# Nanobody swaps against a Campylobacter type II secretion system protein

## The starting interface

The target was a type II secretion system protein from Campylobacter, possibly a single domain of it, and the binder was a 122-residue nanobody.

Target sequence: MNFNDILAGLGYTPNDALVDQAKRILSNADLDDAKISHILALNEKLKVFSGFVAMSNSEDVFKIKCESASKEDKDGFNDLVKEWASKYRFKVKKLDGKETYYVLGWE

Starting design: QVQLVESGGGSVQAGGSLRLSCAASGSIDNIKAMGWYRQAPGKQRELVAAIAPLGITLYADFVKGRFTISRDNAKNTVYLQMNSLKPEDTAVYYCKAVEFTRGGRPTFIDYWGQGTQVTVSS

Computed backbone of the complex, before any changes:
Amino acid sequence: MNFNDILAGLGYTPNDALVDQAKRILSNADLDDAKISHILALNEKLKVFSGFVAMSNSEDVFKIKCESASKEDKDGFNDLVKEWASKYRFKVKKLDGKETYYVLGWE
Amino acid sequence: QVQLVESGGGSVQAGGSLRLSCAASGSIDNIKAMGWYRQAPGKQRELVAAIAPLGITLYADFVKGRFTISRDNAKNTVYLQMNSLKPEDTAVYYCKAVEFTRGGRPTFIDYWGQGTQVTVSS
């Protein structure tokens, strides 16, 4: 899977800077094609709860974020991320006070 | 602007079946997910089932294989087939659609139908 396809799957219009950022993120978390496919599938499921996967603006990681203020969406979002991370053995960190997870790697 | 019209609600005996429909119209190009929520009197609205892009489905635990969500993309319509209905399934069922656009900042907009009553008698 090439970086342009990964970026397009996350909703970006690819360019050289975004490709360079994606390269650093994949290397930093040691993400192979199977893990990337799971992340892309999660991004689609998250739409149910107004959630998405993006490249962080401040760290070379993928983040998983919920934009909904509603309790039912937040609960569904958090349950989905926890179940997904457990099922595919991703290492995630929830940011304190935010509906946001960083994808740190996998086990 | 997106409009959602539910149909298919009604009264049925326990063990019976109903099929709900939700037709979406208007500016629907950026609708990425659709689903069904329900609200019984005195309770919070809760997810029943949803369908995400690529046909990926999500179900609440209480569904336990009794309900099936599906989508007809040509008609922009989502269906909820409800089998083996129980009195505790009695609620107003709402269709929800989620619009998502990714420009500079991700933007989400929720659209809700008016709701359709489902009543399951013992």

All structures were computed, and each change in binding reflects a model's assessment of the interface rather than a measurement. Residues are numbered sequentially along each chain, without an antibody numbering scheme.

The nanobody sat across a target helix carrying Glu44, Lys45, Lys47 and Val48. Ala33 in CDR1 and Ala50, Pro53, Ile56 and Leu58 in CDR2 lay along this helix, while framework Leu47 met target Phe49. In CDR3, Phe100 and Phe108 reached target Lys47, Pro106 and Phe108 touched target Phe52, Arg102 met target Gly11, and Arg105 paired with target Glu67. Target Asp73 formed a salt bridge with binder Lys96 and a hydrogen bond with binder Tyr37, with binder Asp110 nearby.

Every swap was made in the binder, on the best design so far, called the baseline.

## CDR3 and CDR2 contacts

Trial 1, F108Y, was predicted to destabilize the complex. Phe108 had rested against target Lys47, Ser50, Phe52 and Glu67. Tyrosine added a hydrogen bond to the backbone of target Gly51 but lost Glu67, and binder Ala33 lost target Lys47. Accommodating the hydroxyl may have cost more than the new bond returned.

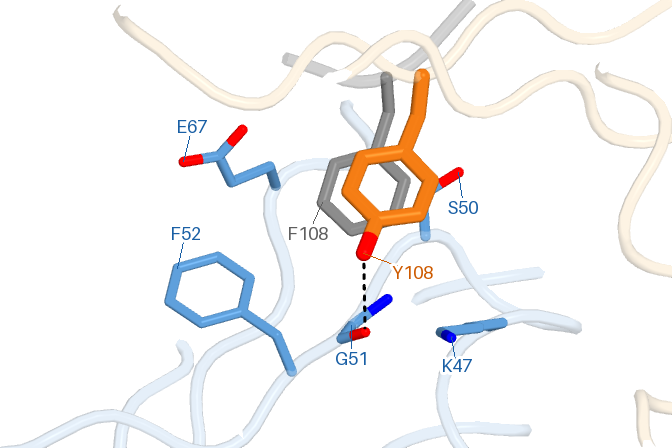
F108Y is shown with target Lys47, Ser50, Gly51, Phe52 and Glu67, with the old side chain gray, the new one orange and target residues blue. Here and below, any dashes link polar atoms that lie close in one sampled model; the text counts only contacts that most of the models share.

In trial 2, P53R made predicted binding stronger and entered the baseline. Pro53 had lain against target Glu44 and Lys47, whereas arginine only grazed Glu44. The gains were nearby: binder Ala52 and Leu54 reached target Glu44 and binder Ile56 reached target Ala41, although binder Leu58 left target Val48. Removing the rigid proline may have let CDR2 settle along the helix.

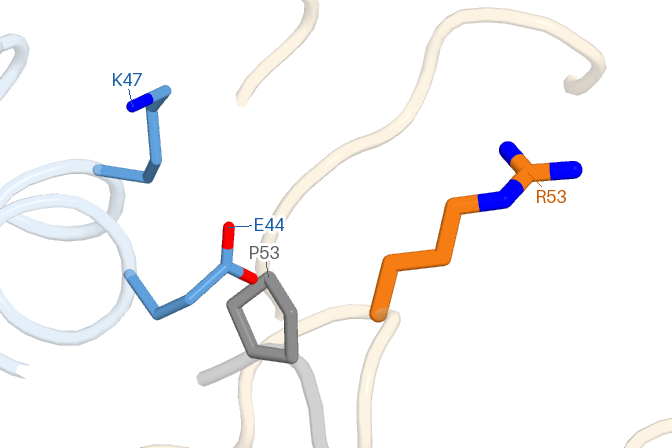
P53R is shown beside target Glu44 and Lys47.

Trial 3 combined I56S+R102M+P106M and left predicted affinity about level, so it was not kept. Of Ile56's partners, target Ala41, Glu44 and Lys45, serine retained only Lys45. Met102 gave up arginine's hydrogen bonds to the backbone of target Leu10 and Val53 but lay against Gly11 and Tyr12, and Met106 stayed on target Phe52. Either these changes mattered little or their effects cancelled.

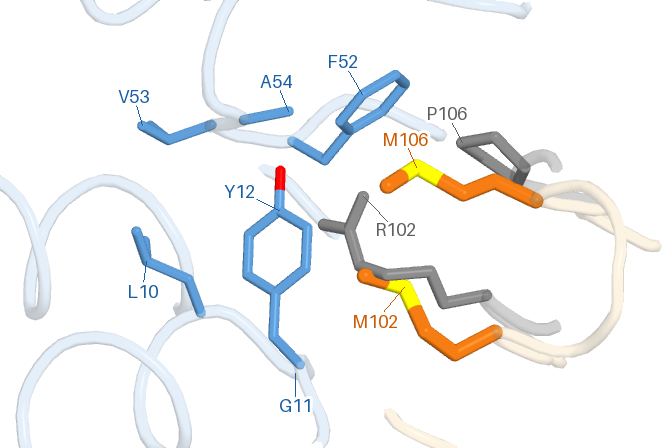
R102M and P106M are shown with target Leu10, Gly11, Tyr12, Phe52, Val53 and Ala54.

With L54Y in trial 4, predicted affinity rose, and the swap was carried forward. Both side chains touched target Glu44, but binder Arg53 now also lay against Glu44 and hydrogen-bonded to the backbone of target Gly9. Binder Tyr37 gained target Glu72. The broad ring may have helped seat the neighboring arginine.

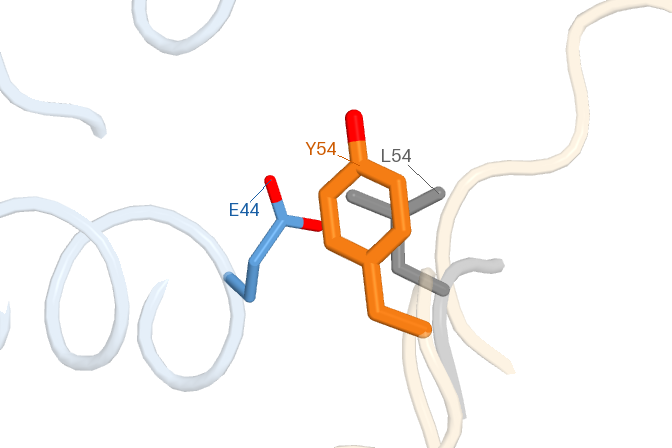
L54Y is shown next to target Glu44.

The R53Y variant of trial 5 was predicted to bind more weakly. Arginine had formed a salt bridge with target Glu44 as well as the bond to Gly9, while tyrosine merely brushed Glu44. A neutral ring evidently could not replace a long, charged hydrogen-bond donor here.

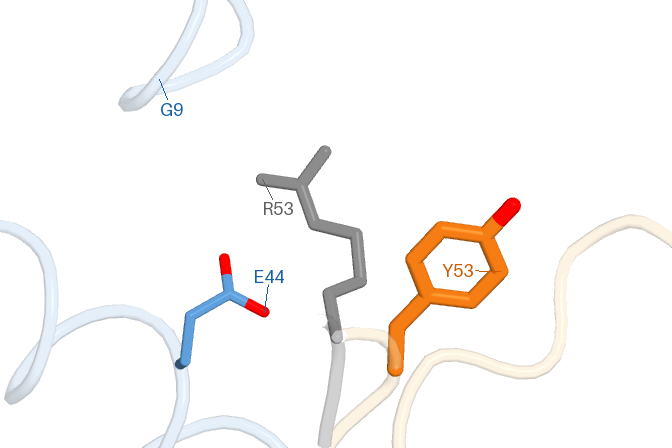
R53Y is shown with target Gly9 and Glu44.

## CDR1 and the length of CDR3

Trial 6, D29S+K32R+D110P, was predicted to stabilize the complex, and all three swaps joined the baseline. Arg32 kept lysine's contact with target Lys47 and added a salt bridge to target Glu44, despite the positive charge of Lys47 nearby. Pro110 removed a negative charge from beside target Asp73, and binder Trp112 gained target Glu72. Position 29 had no lasting contact before or after. The new bridge and reduced repulsion are both plausible causes, but neither was tested alone.

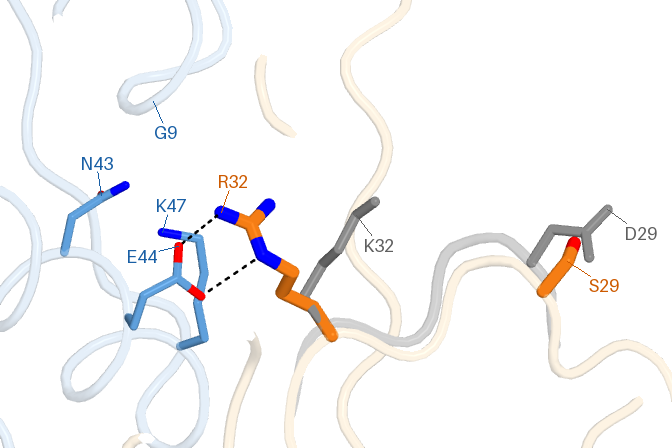
K32R and D29S are shown with target Gly9, Asn43, Glu44 and Lys47.

P106M on its own, in trial 7, made no appreciable difference to predicted binding and was set aside. Methionine touched target Phe52 just as proline had, suggesting that this contact did not depend on the proline ring.

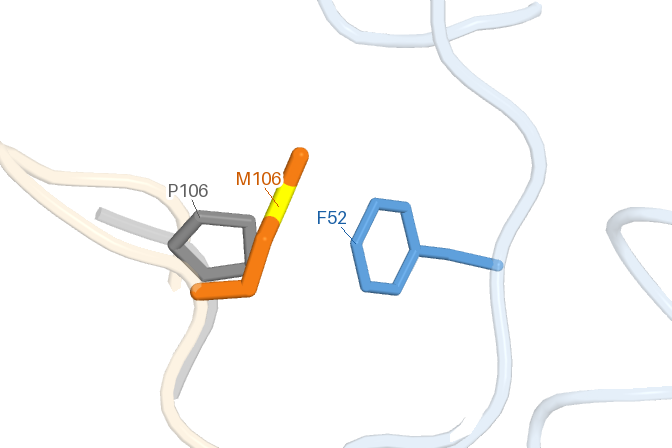
P106M is shown beside target Phe52.

In trial 8, K96F lowered predicted affinity. Lys96, at the base of CDR3, had bridged to target Asp73 and hydrogen-bonded to the backbone of target Val48. Phenylalanine touched Val48 but could make neither polar interaction. Binder Ala33 also lost its hold on the helix, and binder Arg53 its bond to target Gly9, suggesting a wider shift.

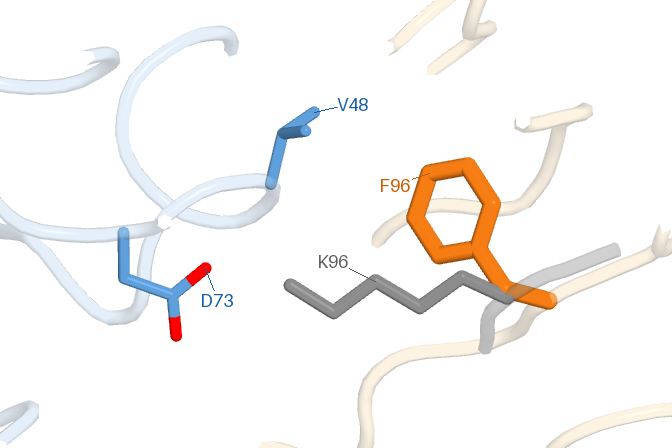
K96F is shown with target Val48 and Asp73.

Trial 9 introduced A33L+I56T+F108N, and predicted binding was far weaker. In the baseline, Ala33 had fitted against target Lys47 and Val48, Ile56 along the helix, and Phe108 between target Lys47 and Phe52. The variant could not be placed reliably, so its contacts are unknown. Crowding at position 33 and lost nonpolar surface at 56 and 108 could each have contributed.

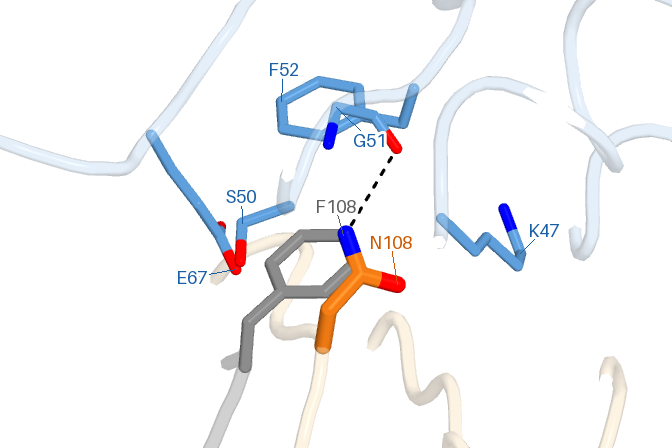
F108N is shown with target Lys47, Ser50, Gly51, Phe52 and Glu67.

## Along the target helix

Trial 10, A50W, was predicted to destabilize the complex. Alanine had touched only target Val48, and tryptophan reached Lys47 too. However, binder Ala33 lost both of those residues and binder Tyr37 lost target Glu72. The large ring probably gained its contact by displacing its neighbors.

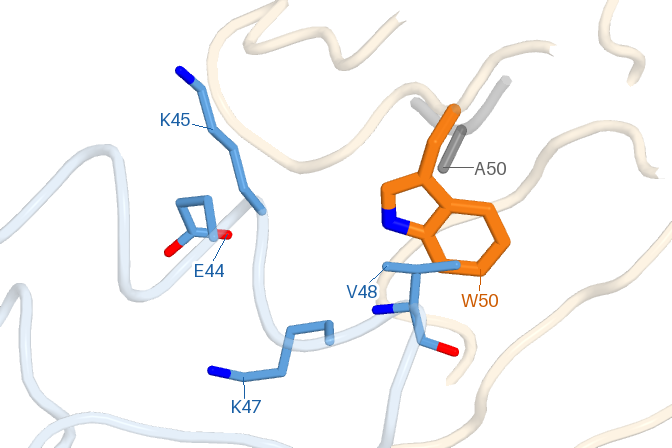
A50W is shown with target Glu44, Lys45, Lys47 and Val48.

Predicted affinity held steady with Y54F in trial 11, and the baseline kept tyrosine. Phenylalanine lay against target Glu44 as tyrosine had. Together with trial 4, this suggested that the ring mattered more than its hydroxyl.

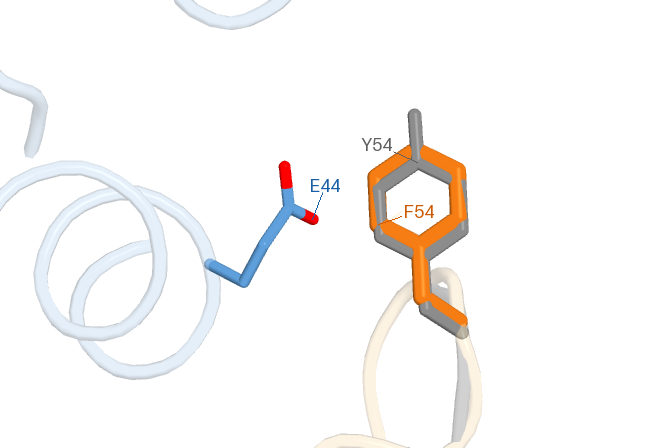
Y54F is shown next to target Glu44.

In trial 12, F100Q left predicted binding essentially unchanged and was not adopted. Phenylalanine had leaned on target Lys47, whereas glutamine hydrogen-bonded to it. Lysine offers both a hydrocarbon stem and a polar tip, which may explain why either partner served.

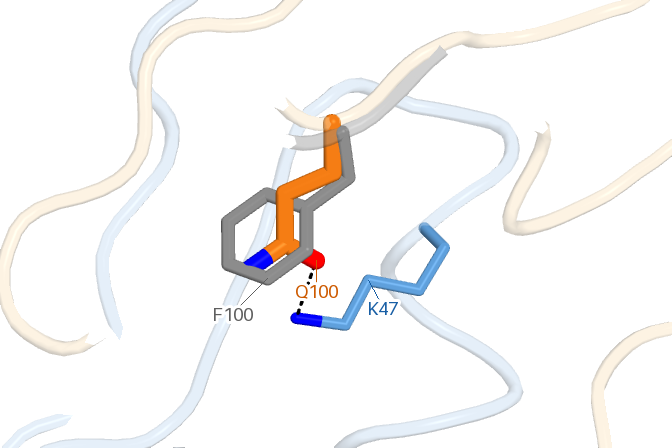
F100Q is shown beside target Lys47.

The R53K+I56S+P106V variant of trial 13 was predicted to bind more weakly. Lys53 kept the positive charge but none of arginine's interactions with target Gly9 and Glu44. Ser56 again retained only target Lys45, and Val106 stayed on target Phe52. Since I56S had been part of a neutral combination in trial 3, the loss of arginine is the likeliest cause, though it was not isolated.

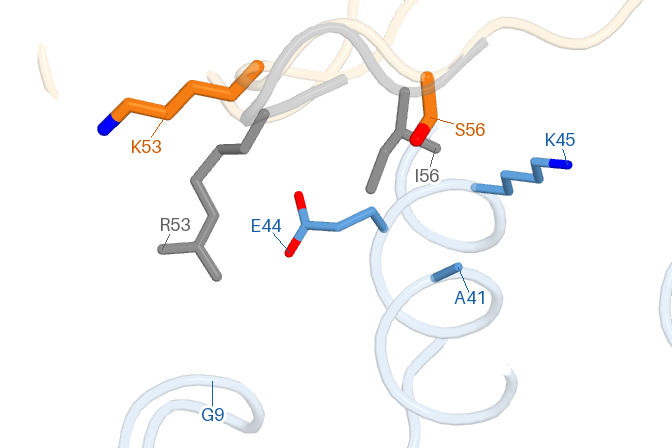
I56S and R53K are shown with target Gly9, Ala41, Glu44 and Lys45.

With R53Y+V98A+F108Y in trial 14, predicted affinity fell sharply. No dependable binding arrangement emerged from which to read new contacts. R53Y and F108Y had each been unfavorable alone, and V98A shortened a side chain that had rested on target Lys47 and Val48, so several losses may have added up.

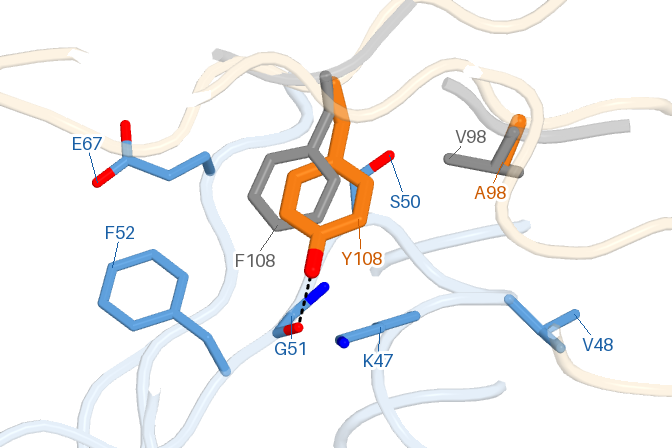
F108Y and V98A are shown with target Lys47, Val48, Ser50, Gly51, Phe52 and Glu67.

Trial 15, L58I+V98D+F100Y, was predicted to destabilize the complex severely. Position 58 moved from target Phe49 and Leu80 to Lys45 and Val48. Asp98 touched target Lys47 without forming a salt bridge and lost Val48, while Tyr100 stayed on Lys47. Binder Tyr37 and Trp112 both lost target Glu72. An unpaired charge at a formerly nonpolar contact is a plausible cause, but the shift at 58 may also have counted.

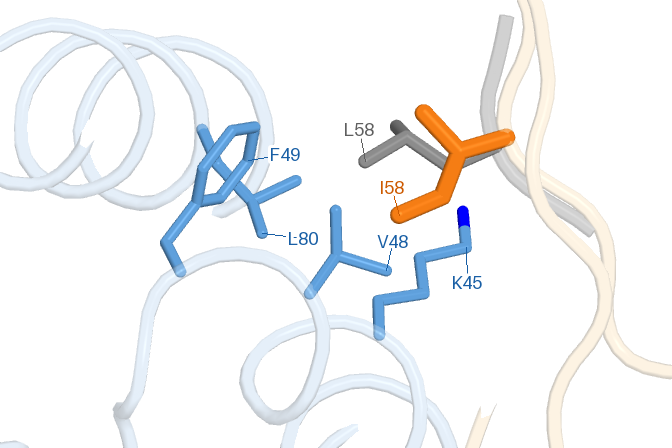
L58I is shown with target Lys45, Val48, Phe49 and Leu80.

## The interface rim and the Val48 patch

T57S, in trial 16, had little effect on predicted binding and was not retained. Threonine and serine both made only glancing contact with target Lys45, so the missing methyl group probably had little role in the interface.

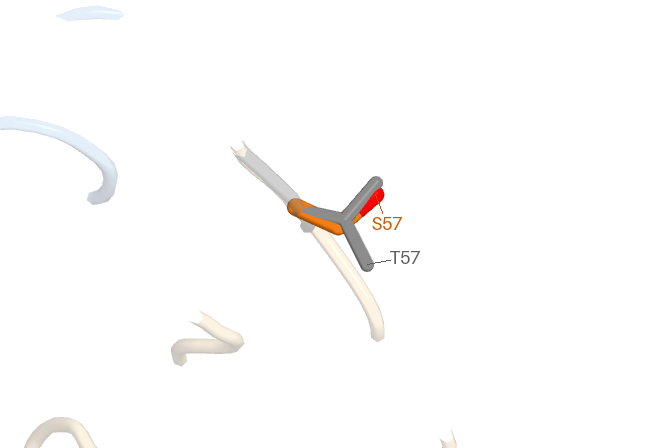
T57S is shown with no target residue close enough to be drawn.

Trial 17 made I28T+R105D+P106A, and predicted affinity stayed about the same, leaving the baseline in place. Positions 28 and 105 had no persistent target contact before or after. Arg105's initial salt bridge to target Glu67 was already absent from the baseline, which may explain why charge reversal was tolerated. Even alanine at 106 still reached target Phe52.

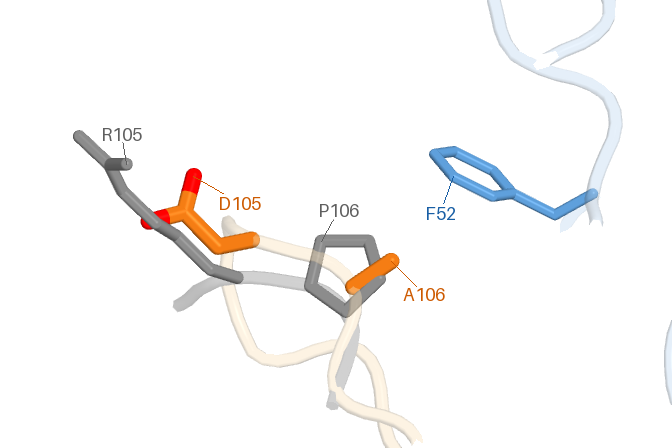
P106A and R105D are shown with target Phe52.

In trial 18, A33W+A50L+Y54P made predicted binding much weaker. The variant's position on the target was too uncertain to assign contacts. Both alanines had sat against target Val48, where larger side chains may not have fitted, and proline removed the ring that had covered target Glu44. The individual effects could not be separated.

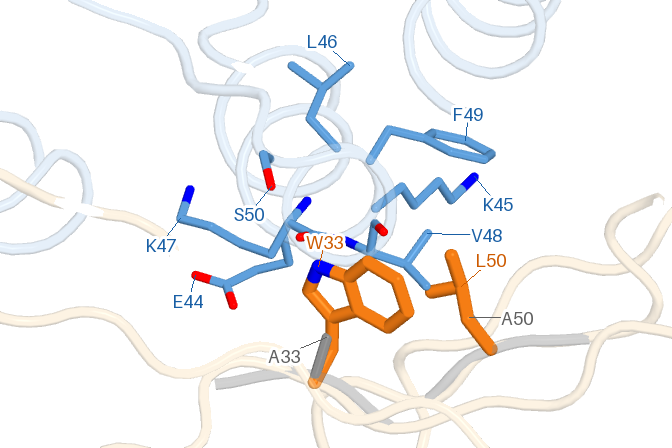
A33W and A50L are shown with target Glu44 through Ser50, with the variant laid onto the earlier design's pose.

The K96Y variant of trial 19 was predicted to bind far more weakly. Like phenylalanine, tyrosine touched target Val48 but lost both the bond to its backbone and the salt bridge to target Asp73. Binder Tyr37 and Arg45 also lost target Glu72. Both aromatic swaps pointed to a need for lysine's charged tip, although the contacts do not clearly explain why tyrosine fared worse.

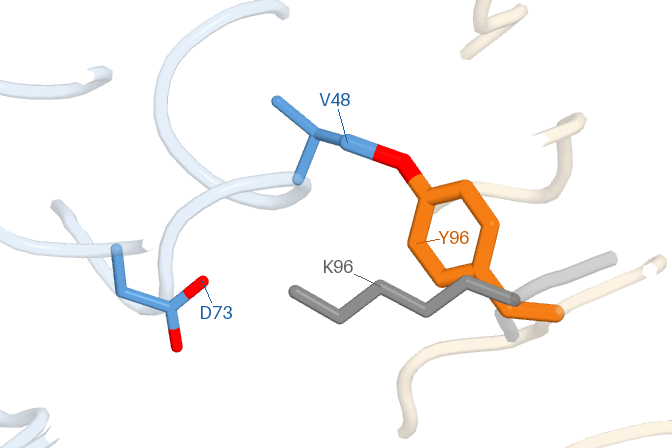
K96Y is shown with target Val48 and Asp73.

## What the target wants

The best design was the baseline established in trial 6, carrying D29S+K32R+P53R+L54Y+D110P. It was predicted to bind far more tightly than the starting design, with a confidently modelled interface.

Final design: QVQLVESGGGSVQAGGSLRLSCAASGSISNIRAMGWYRQAPGKQRELVAAIARYGITLYADFVKGRFTISRDNAKNTVYLQMNSLKPEDTAVYYCKAVEFTRGGRPTFIPYWGQGTQVTVSS

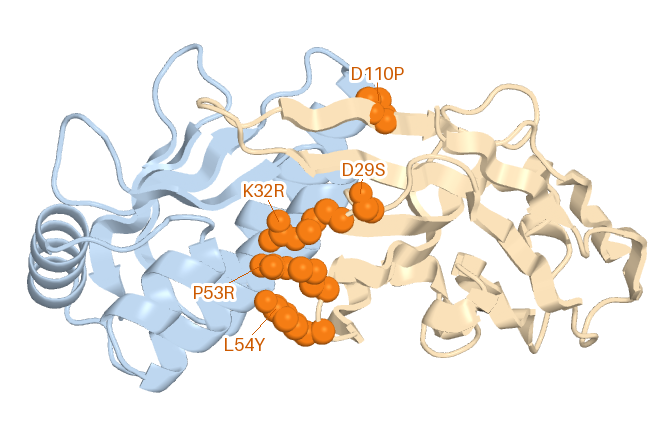
The whole final complex is shown with the target pale blue, the binder pale orange and the side chains that differ from the start as orange spheres.

The predictions favor positive side chains facing the target's acidic residues: Lys96 at target Asp73, and Arg53 between target Glu44 and the Gly9 backbone. Binder position 54 suits an aromatic ring over target Glu44, with or without a hydroxyl. Arg32 at the same glutamate and an uncharged residue at 110 also appear suitable, though they were supported only in combination.

Around target Lys47 and Val48, the predictions favor a small Ala50 and, on evidence from combined swaps, Ala33 and the nonpolar Val98. Phe108 suits the surface beside target Phe52. Binder positions 57, 100 and 106 tolerated alternatives, as did 28 and 105 when changed together with 106.

The changes to avoid are aromatic replacements for Lys96, tyrosine at 53 or 108, bulk at 50, and probably lysine at 53, bulk at 33 and a negative charge at 98. In these models, an extra contact did not pay when it came at the expense of the binder's fit against the target helix.